# An antibody Fv against a polymerase beta nucleotidyltransferase domain

The target is a polymerase beta nucleotidyltransferase domain-containing protein from the Patescibacteria group: MNHPLSKFQNQIDQIAKDNNITYLALFGSTARGDDNADSDVDLLVNFDKRLSLLDLIQVERNFSITFNRPVDLIPQDSLNKYVKPYIVNDLITLYDQR

The starting antibody Fv is: VH: EVQLVESGGGLVQPGGSLRLSCAASGYTGRVYDSNWVRQAPGKGLEWVGMILNIVRLRRYNQKFKDRFTISVDKSKNTLYLQMNSLRAEDTAVYYCARNSDGSDSLYFAYWGQGTLVTVSS VL: DIQMTQSPSSLSASVGDRVTITCRASKTIDDDLAWYQQKPGKAPKLLIYSASSLQSGVPSRFSGSGSGTDFTLTISSLQPEDFATYYCQQDYDLPLTFGQGTKVEIK

Here is the predicted structure of the unmutated complex.
């Protein structure tokens, strides 16, 4: 895969498998290439089952440790119609086992 | 159960400023979007604006252009409404409101009890 | 801005009556409409979403219908606790807008 986080692809795959992620995509400034070192890495995620808030936070932390950057891990079902137009054109798939 | 609690209302003179807070609690997930809605005494409901926190954008009813600012403190799970250059017509009960989890649309299933702002000499 | 016009502005009815409140949008809003009930001194309570879907915990005597520009809230058998003001709200486009309200009084 060729994307801004390609050097972490093995770790991305492992975190996704360990946590039953079915879909993971990058969006926001990192996907557009206009981020800086202080920008959050914005990730859109689907799991095969809904997670508790605590489990979601733990997965988010694992990505943050891996990338050495703050991560916002956003469940796909938390999007609304006013948010979606600002995301759909930026999406870069990182993991897809749907 | 989701609970929303507004605070920071009170009496303020015209031209003054006030910051309202809305604290969220319960088994709510993260605050991704939140709304302010107001109601003048004896009047109907009026949408003030929202924060679209996932994309870090704010949307306002243009009626309040440049006077009101919405922000969020993620660490405190708290929404703010900064109101400047207040006028008598800004006298209202101010509510924070949220849609149902997983909803694509903004139908406000959760409301606070409101905080009264009175703008008077 | 999409204007929402409710009719009537107020009504009086007896317990057991069928009550109908209408809401008209200034342009088509598909089924992007909600109904709220508000009692004095309380926050609004969501009754109906997507024009006709009943919110959890809301009594089945409440129903919503319509699409496009014309919408109706119906209370099939008015109860004493239904004394309130009712608002429609569109969620088709920003800014979100509400009808001016309909006050229902018990005779």
């Amino acid at each position: 895969m060729n994307h801004p986080l390609s050097k972490f692809q093995n770790q991305i795959d492992q975190i996704a498998k360990d946590n039953n992620i079915t879909y993971l995509a990058l969006f926001g400034s990192t996907a557009r290439g206009d981020d800086n070192a202080d920008s959050d890495v914005d990730l859109l995620v689907n799991f095969d089952k809904r997670l508790s808030l605590l489990d979601l936070i733990q997965v988010e932390r694992n990505f943050s440790i891996t990338f050495n950057r703050p991560v916002d891990l956003i469940p796909q079902d938390s999007l609304n119609k006013y948010v979606k137009p600002y995301i759909v054109n930026d999406l870069i798939t990182l993991y897809d086992q749907r | 159960e989701v609970q929303l609690v507004e605070s920071g209302g009170g009496l303020v003179q015209p031209g003054g400023s006030l910051r309202l807070s809305c604290a969220a609690s319960g088994y709510t997930g993260r605050v991704y979007d939140s709304n302010w809605v107001r109601q003048a005494p004896g009047k109907g409901l009026e949408w003030v604006g929202m924060i679209l926190n996932i994309v870090r954008l704010r949307r306002y009813n243009q009626k309040f252009k440049d006077r009101f600012t919405i922000s969020v403190d993620k660490s405190k799970n708290t929404l703010y409404l900064q109101m400047n250059s207040l006028r008598a017509e800004d006298t209202a009960v101010y509510y924070c409101a949220r849609n149902s989890d997983g909803s694509d649309s903004l139908y406000f299933a959760y409301w606070g009890q409101g905080t009264l702002v009175t703008v008077s000499s | 801005d999409i204007q929402m016009t409710q009719s009537p502005s107020s009504l009086s009815a007896s317990v057991g009556d069928r009550v109908t409140i209408t809401c008209r949008a200034s342009k088509t809003i598909d089924d992007d409409l909600a109904w709220y009930q508000q009692k004095p001194g309380k926050a609004p309570k969501l009754l109906i979403y997507s024009a006709s879907s009943l919110q959890s915990g809301v009594p089945s005597r409440f129903s919503g219908s319509g699409s496009g520009t014309d919408f109706t809230l119906t209370i099939s058998s008015l109860q004493p606790e239904d004394f309130a003001t009712y608002y429609c709200q569109q969620d088709y486009d920003l800014p979100l807008t509400f009808g001016q309200g309909t006050k229902v009084e018990i005779k």

Residues are numbered sequentially along each chain, not by an antibody scheme. All structures and binding outcomes here are computational estimates, and none has been measured.

The site on the target has a hydrophobic center made of F27, I74, L79 and V83, an acidic patch of D40, D42 and D72, and a stretch presenting K81, Y82, K84 and Y86. In the starting model, heavy-chain I54 sits in the center, heavy-chain R56 and K74 pair with the acids, and both chains gather around target K81 and Y82. Each step mutates the incumbent, the best design so far, and is judged against it.

## CDR-H2 at the hydrophobic center and acidic patch

Step 1 combines heavy-chain R30→K and I54→V, and the variant ranks lower. The lysine keeps the arginine's salt bridge to target E60 and adds one to D72, plus a hydrogen bond to the L73 backbone. The valine, one carbon smaller, still covers target F27, I74, L79 and V83, although neighboring heavy-chain V55 loses target V83. These contacts do not clearly explain the drop or assign it to either mutation.

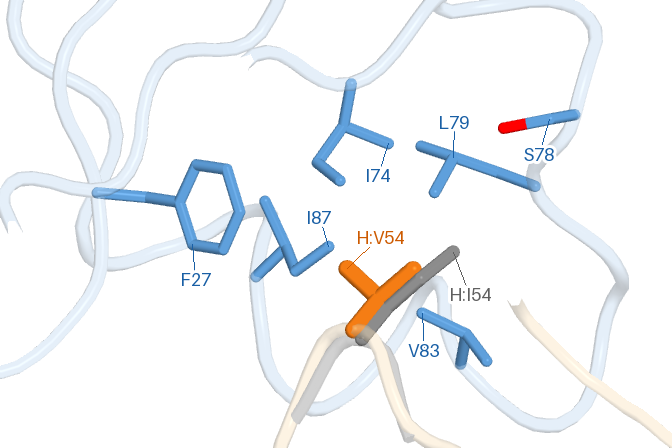
Heavy-chain I54→V near target F27, I74, L79 and V83, with the old side chain gray, the new one orange and target residues blue. Throughout, dashed lines are the polar contacts of just the one model drawn; the text follows the consensus of the predictions, so the two can differ.

Step 2, heavy-chain I54→W with light-chain L94→M, is strongly disfavored by the calculation. The isoleucine had occupied the hydrophobic center and the leucine had rested on target Y82, but the variant cannot be placed reliably. Tryptophan may be too bulky for the center, though its effect cannot be separated from the methionine's.

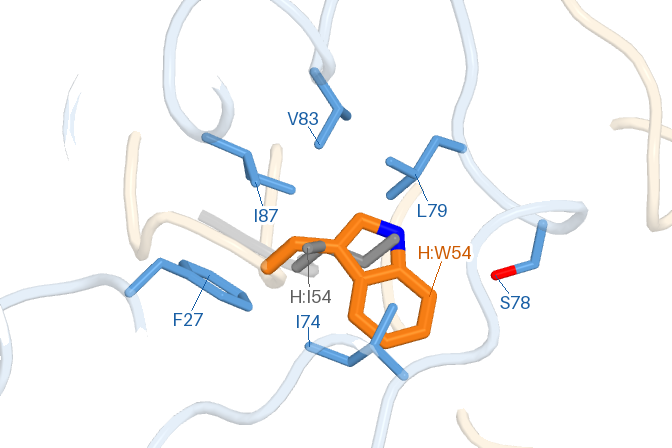
Heavy-chain I54→W with target F27, I74, L79 and V83.

In step 3, heavy-chain G29→V and R56→K leave the ranking about level. Heavy-chain position 29 gives up only a glancing contact with target L53. The lysine merely brushes target D40 and D72, where arginine formed salt bridges to D40 and D42. Those bridges thus appear dispensable here, unless new packing between heavy-chain M50 and target Y82 compensates. Neither mutation is kept.

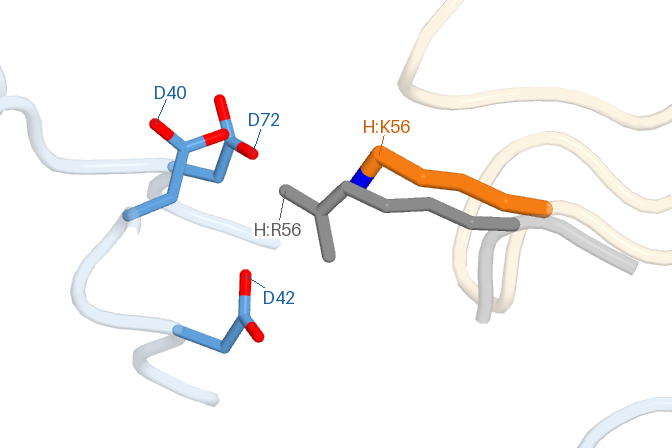
Heavy-chain R56→K beside target D40, D42 and D72.

Step 4 introduces heavy-chain R56→E and light-chain D93→Q, which together underperform in silico. The glutamine gains a backbone hydrogen bond with target Y82, but the glutamate finds no lasting partner, and heavy-chain I54 loses target L79 and V83. Repulsion is a plausible cause: lysine preserved a positive charge beside the acidic patch, whereas glutamate reverses it.

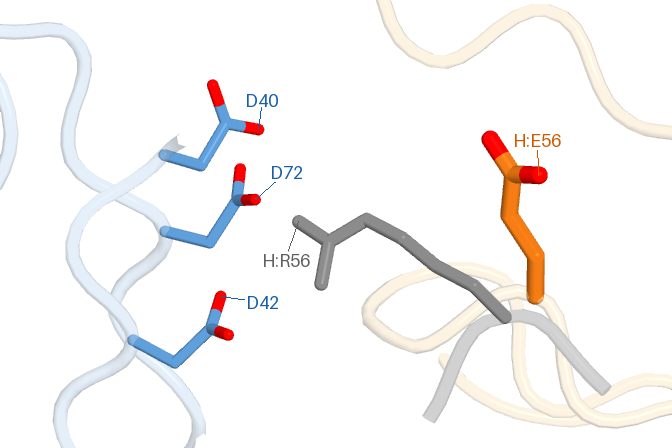
Heavy-chain R56→E beside target D40, D42 and D72.

With heavy-chain L52→V and light-chain Y92→Q, step 5 comes out behind in the prediction. Leucine spans target Y82 and V83, while the shorter valine reaches only V83, and heavy-chain I54 and V55 also lose packing. The light-chain position stays marginal with either residue, so a loosened CDR-H2 seems the likelier explanation. The starting design remains the incumbent.

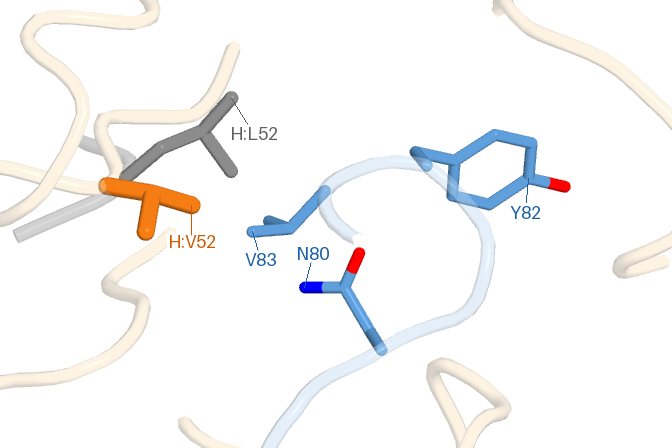
Heavy-chain L52→V with target N80, Y82 and V83.

## The heavy-chain loops around the center

Step 6 makes heavy-chain R58→T and S105→N, and the pair ranks higher. Neither residue at heavy-chain position 58 engages the target, and the asparagine, like the serine, only grazes target K81. Elsewhere, heavy-chain M50 settles against target Y82, heavy-chain L106 meets target N80, and light-chain Y92 gains a backbone hydrogen bond with target K81. Light-chain D91, however, loses its salt bridge to that lysine and its backbone bond with target Y82. The benefit looks indirect. Both mutations enter the incumbent.

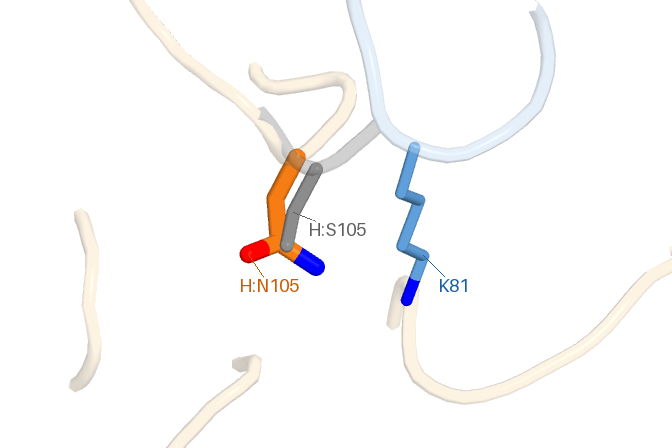
Heavy-chain S105→N next to target K81.

Step 7 pairs heavy-chain Y27→A with V55→W and falls far behind in the prediction. No dependable binding pose emerges. In the incumbent, the tyrosine lies against target L53 and the valine against target Y86 and I87. Alanine may remove useful packing, tryptophan may crowd the helix bearing target Y86, or both.

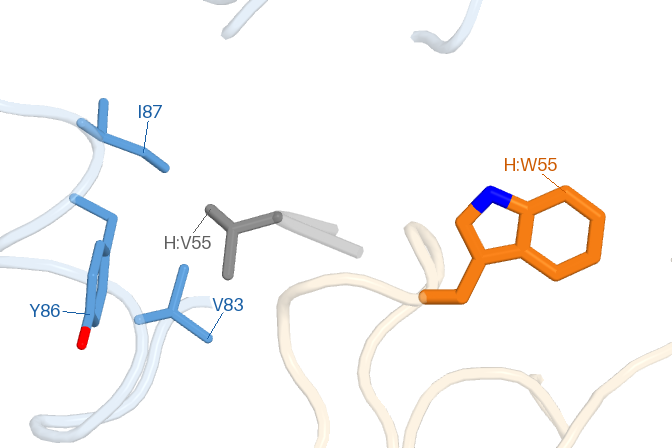
Heavy-chain V55→W, superimposed on the earlier design's pose, with target V83, Y86 and I87.

Heavy-chain R30→T and R59→P, in step 8, are disfavored by the calculation. The first removes a salt bridge to target E60 and the second a hydrogen bond to target Y86, and neither replacement makes a stable contact. Heavy-chain R56 also loses target D40 and D72. Threonine lacks arginine's reach and charge, and proline restricts the backbone, so either could contribute.

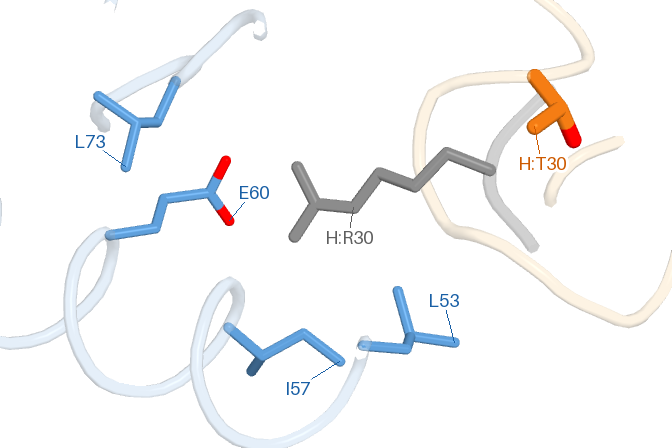
Heavy-chain R30→T with target L53, I57, E60 and L73.

Step 9, heavy-chain G29→M with L106→I, outperforms the incumbent in silico. The mutated residues offer little explanation: methionine has no consistent target contact, and isoleucine retains target Y82 while dropping N80. However, heavy-chain R30 now lies against target D72 and forms a salt bridge with it, and heavy-chain V31 meets target P75. Replacing a flexible glycine may reposition CDR-H1 enough to outweigh some lost CDR-H2 contacts, though the mutations are not tested apart. Both are carried forward.

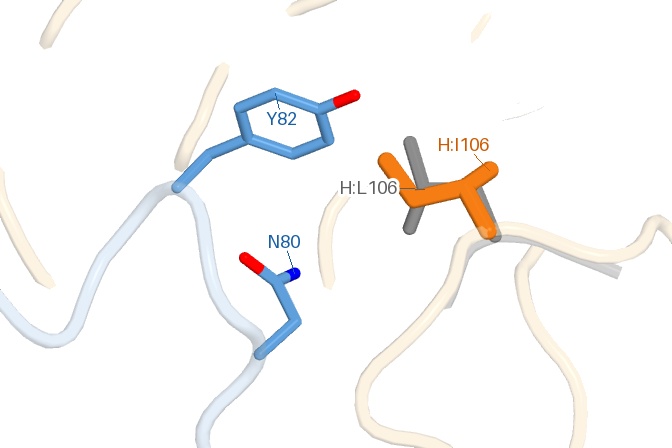
Heavy-chain L106→I with target N80 and Y82.

Step 10 tries heavy-chain R30→K with light-chain Y92→W, and the ranking is essentially unchanged. The arginine by now bridges target D42 and D72, while lysine bridges E60 and D72, suggesting that either long cation can serve. Tryptophan, like tyrosine, only skims target K81. The incumbent stays.

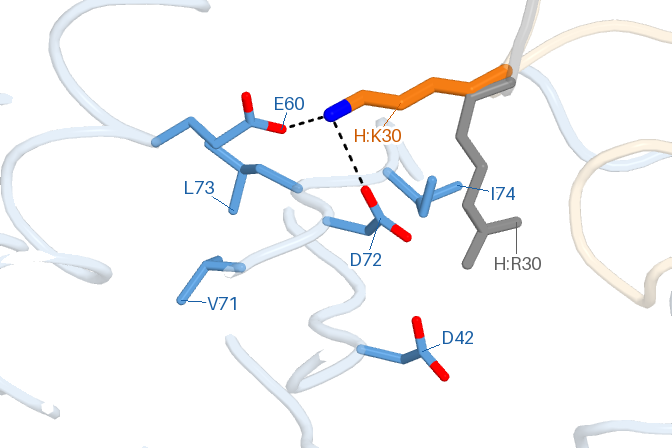
Heavy-chain R30→K among target D42, E60, D72 and I74.

In step 11, heavy-chain V31→S and I54→V come out ahead in the prediction. Serine gives up target P75 but keeps the packing against I74 and the backbone hydrogen bond with S78. The valine at heavy-chain position 54 touches target F27, I74 and V83 and recovers L79, which isoleucine lost in step 9. The same valine was part of the lower-ranked step 1, so its value may depend on its surroundings, or the serine may supply the gain. Both join the incumbent.

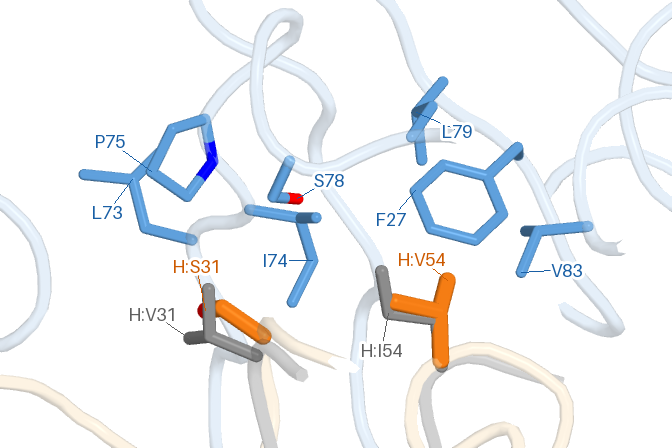
Heavy-chain I54→V and V31→S with target F27, I74, P75, S78, L79 and V83.

## CDR-H1 beside target S78

Step 12 brings heavy-chain Y27→P and Y32→F, and the variant ranks far lower. The proline loses a faint contact with target L53, and the phenylalanine no longer rests on target S78. Between them, heavy-chain R30 loses its bridge to target D42 and its packing against D72 and I74. The loop appears disturbed, whether by proline's rigid backbone or by the missing tyrosine hydroxyl.

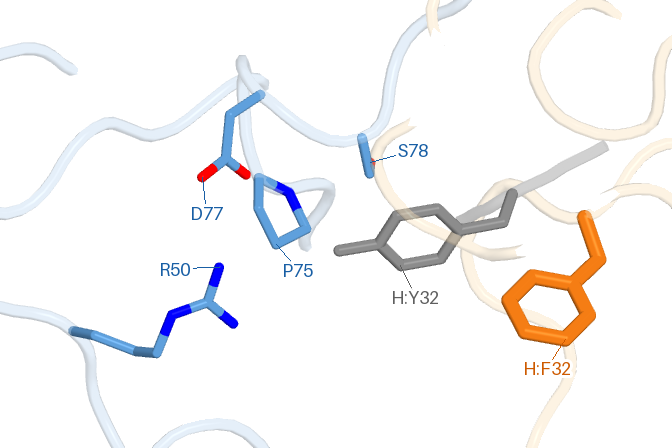
Heavy-chain Y32→F near target R50, P75, D77 and S78.

Heavy-chain Y32→D with L52→Y, step 13, underperforms by a wide margin in silico. Aspartate scarcely reaches target S78. The new tyrosine hydrogen-bonds to that serine and covers target L79 and V83, where leucine covered Y82 and V83. Meanwhile heavy-chain V54 loses target L79 and V83, so the larger ring may gain its contacts by displacing a neighbor. Losing the aromatic ring in CDR-H1 could also be costly.

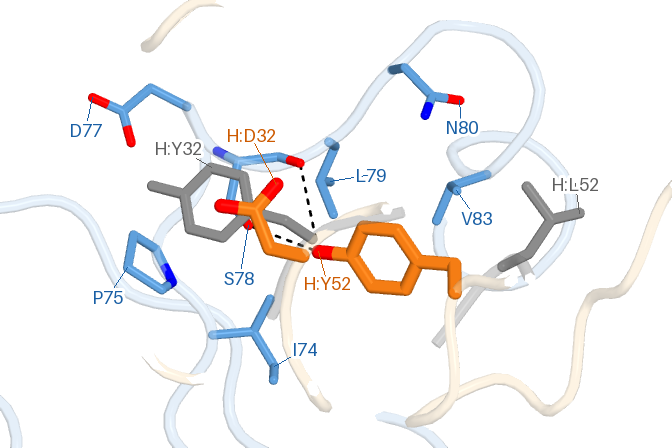
Heavy-chain L52→Y and Y32→D with target D77, S78, L79 and V83.

## CDR-L3 around target Y82

Step 14 couples heavy-chain R59→L to light-chain L96→W, and the calculation strongly disfavors it. Leucine cannot replace the arginine's hydrogen bond to target Y86. Tryptophan makes fuller contact with target Y82 than its predecessor, but heavy-chain M50 and light-chain D91 lose their hold on that ring. Crowding around it, the missing bond to target Y86, or both may be responsible.

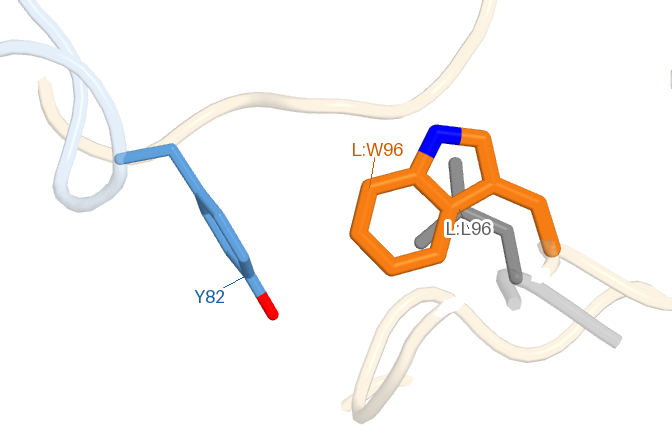
Light-chain L96→W next to target Y82.

In step 15, heavy-chain G26→L and light-chain D91→Y come out far behind in the prediction. The heavy-chain position stays peripheral, near target L53. The new tyrosine makes backbone hydrogen bonds with target K81 and Y82 but loses the aspartate's side-chain hydrogen bond and packing with Y82. Heavy-chain M50 leaves that ring too, and gains in CDR-H2 and CDR-H3 do not compensate. A small acceptor probably fits here better than an aromatic ring, although losing the glycine may also matter.

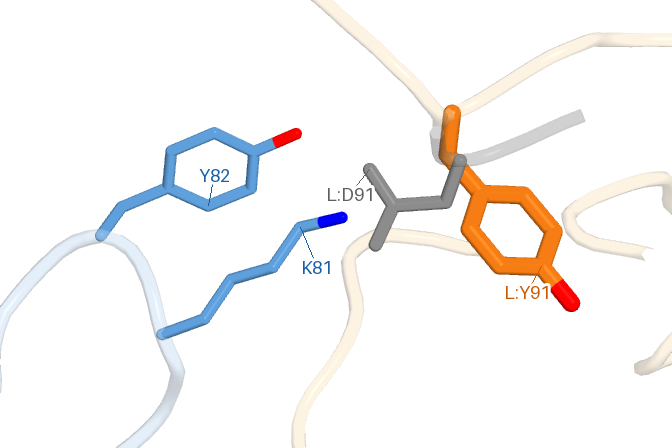
Light-chain D91→Y with target K81 and Y82.

## The heavy chain over target D72 and I74

Step 16, heavy-chain V54→D with N105→F, ranks far lower. The prediction yields no trustworthy pose. The asparagine had hardly engaged target K81, whereas the valine sat within the hydrophobic center. The cost of burying a carboxylate among nonpolar side chains is therefore the likelier cause.

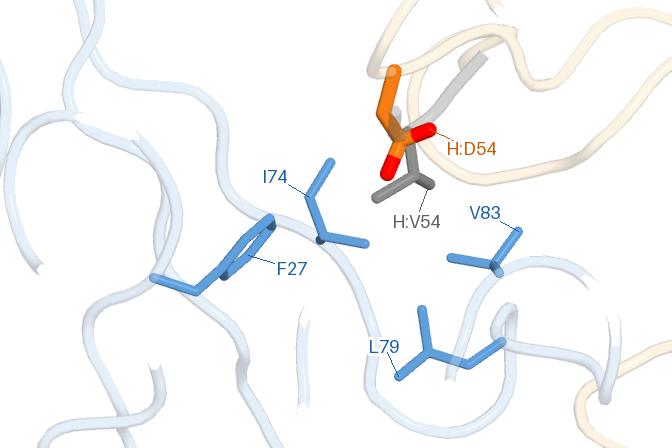
Heavy-chain V54→D, superimposed on the earlier design's pose, with target F27, I74, L79 and V83.

Step 17 makes heavy-chain R30→N and M50→F, which underperform in silico. Asparagine offers only a hydrogen bond to target D72, in place of salt bridges to D42 and D72 and packing against D72 and I74. Phenylalanine keeps methionine's contact with target Y82, but heavy-chain L52 loses that ring and heavy-chain V54 loses target F27 and L79. Lost charge would agree with step 8, though the stiffer phenylalanine may also unsettle CDR-H2.

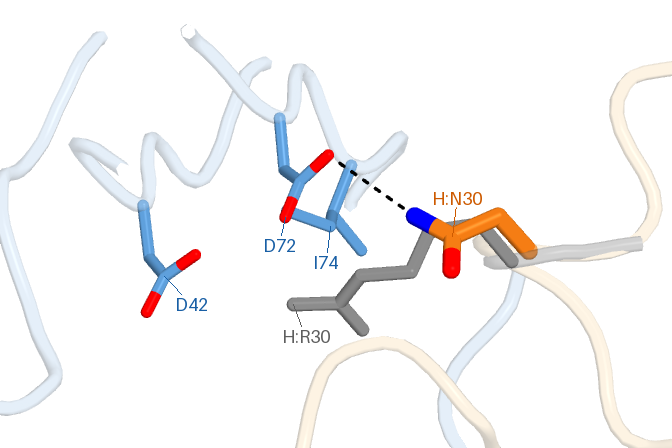
Heavy-chain R30→N with target D42, D72 and I74.

## The whole interface

The best design overall is the incumbent from step 11, with heavy-chain G29→M, V31→S, I54→V, R58→T, S105→N and L106→I and an unchanged light chain. It ranks far higher than the start, and its interface is predicted with confidence.

Its sequence is: VH: EVQLVESGGGLVQPGGSLRLSCAASGYTMRSYDSNWVRQAPGKGLEWVGMILNVVRLTRYNQKFKDRFTISVDKSKNTLYLQMNSLRAEDTAVYYCARNSDGSDNIYFAYWGQGTLVTVSS VL: DIQMTQSPSSLSASVGDRVTITCRASKTIDDDLAWYQQKPGKAPKLLIYSASSLQSGVPSRFSGSGSGTDFTLTISSLQPEDFATYYCQQDYDLPLTFGQGTKVEIK

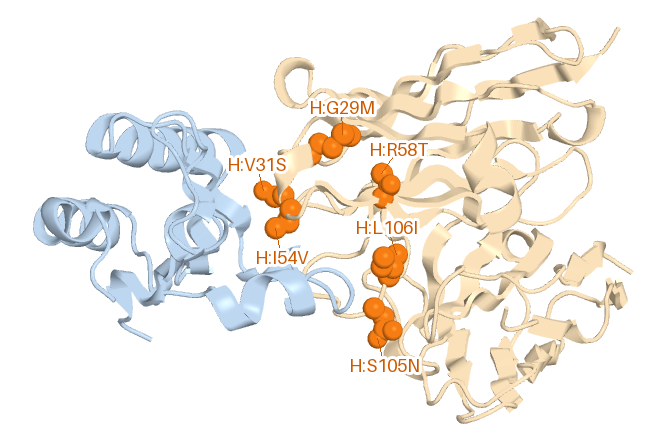
The final complex, with the target pale blue, the binder pale orange and side chains that differ from the start as orange spheres.

The predictions favor a compact aliphatic residue at heavy-chain position 54, facing target F27, I74, L79 and V83, flanked by heavy-chain L52 and V55. Toward the acidic patch they favor arginine or lysine at heavy-chain positions 30 and 56. In the best model, target Y82 is enclosed by heavy-chain M50, L52 and I106 with light-chain D91 and L94, while heavy-chain Y32 rests on target S78 and heavy-chain R59 hydrogen-bonds to target Y86. Heavy-chain D101 and D104 pair with target R50 and K84, respectively, though no step tests them.

Because the mutations come in pairs, advice on any single position is an inference. On that basis, the predictions favor avoiding large aromatics in the closely packed parts of CDR-H2 and CDR-L3, acids facing the hydrophobic center or acidic patch, short neutral residues at heavy-chain position 30, and prolines at heavy-chain positions 27 and 59. The favored changes are modest substitutions within the interface and changes at its edge that leave the central packing and charge pairing largely intact.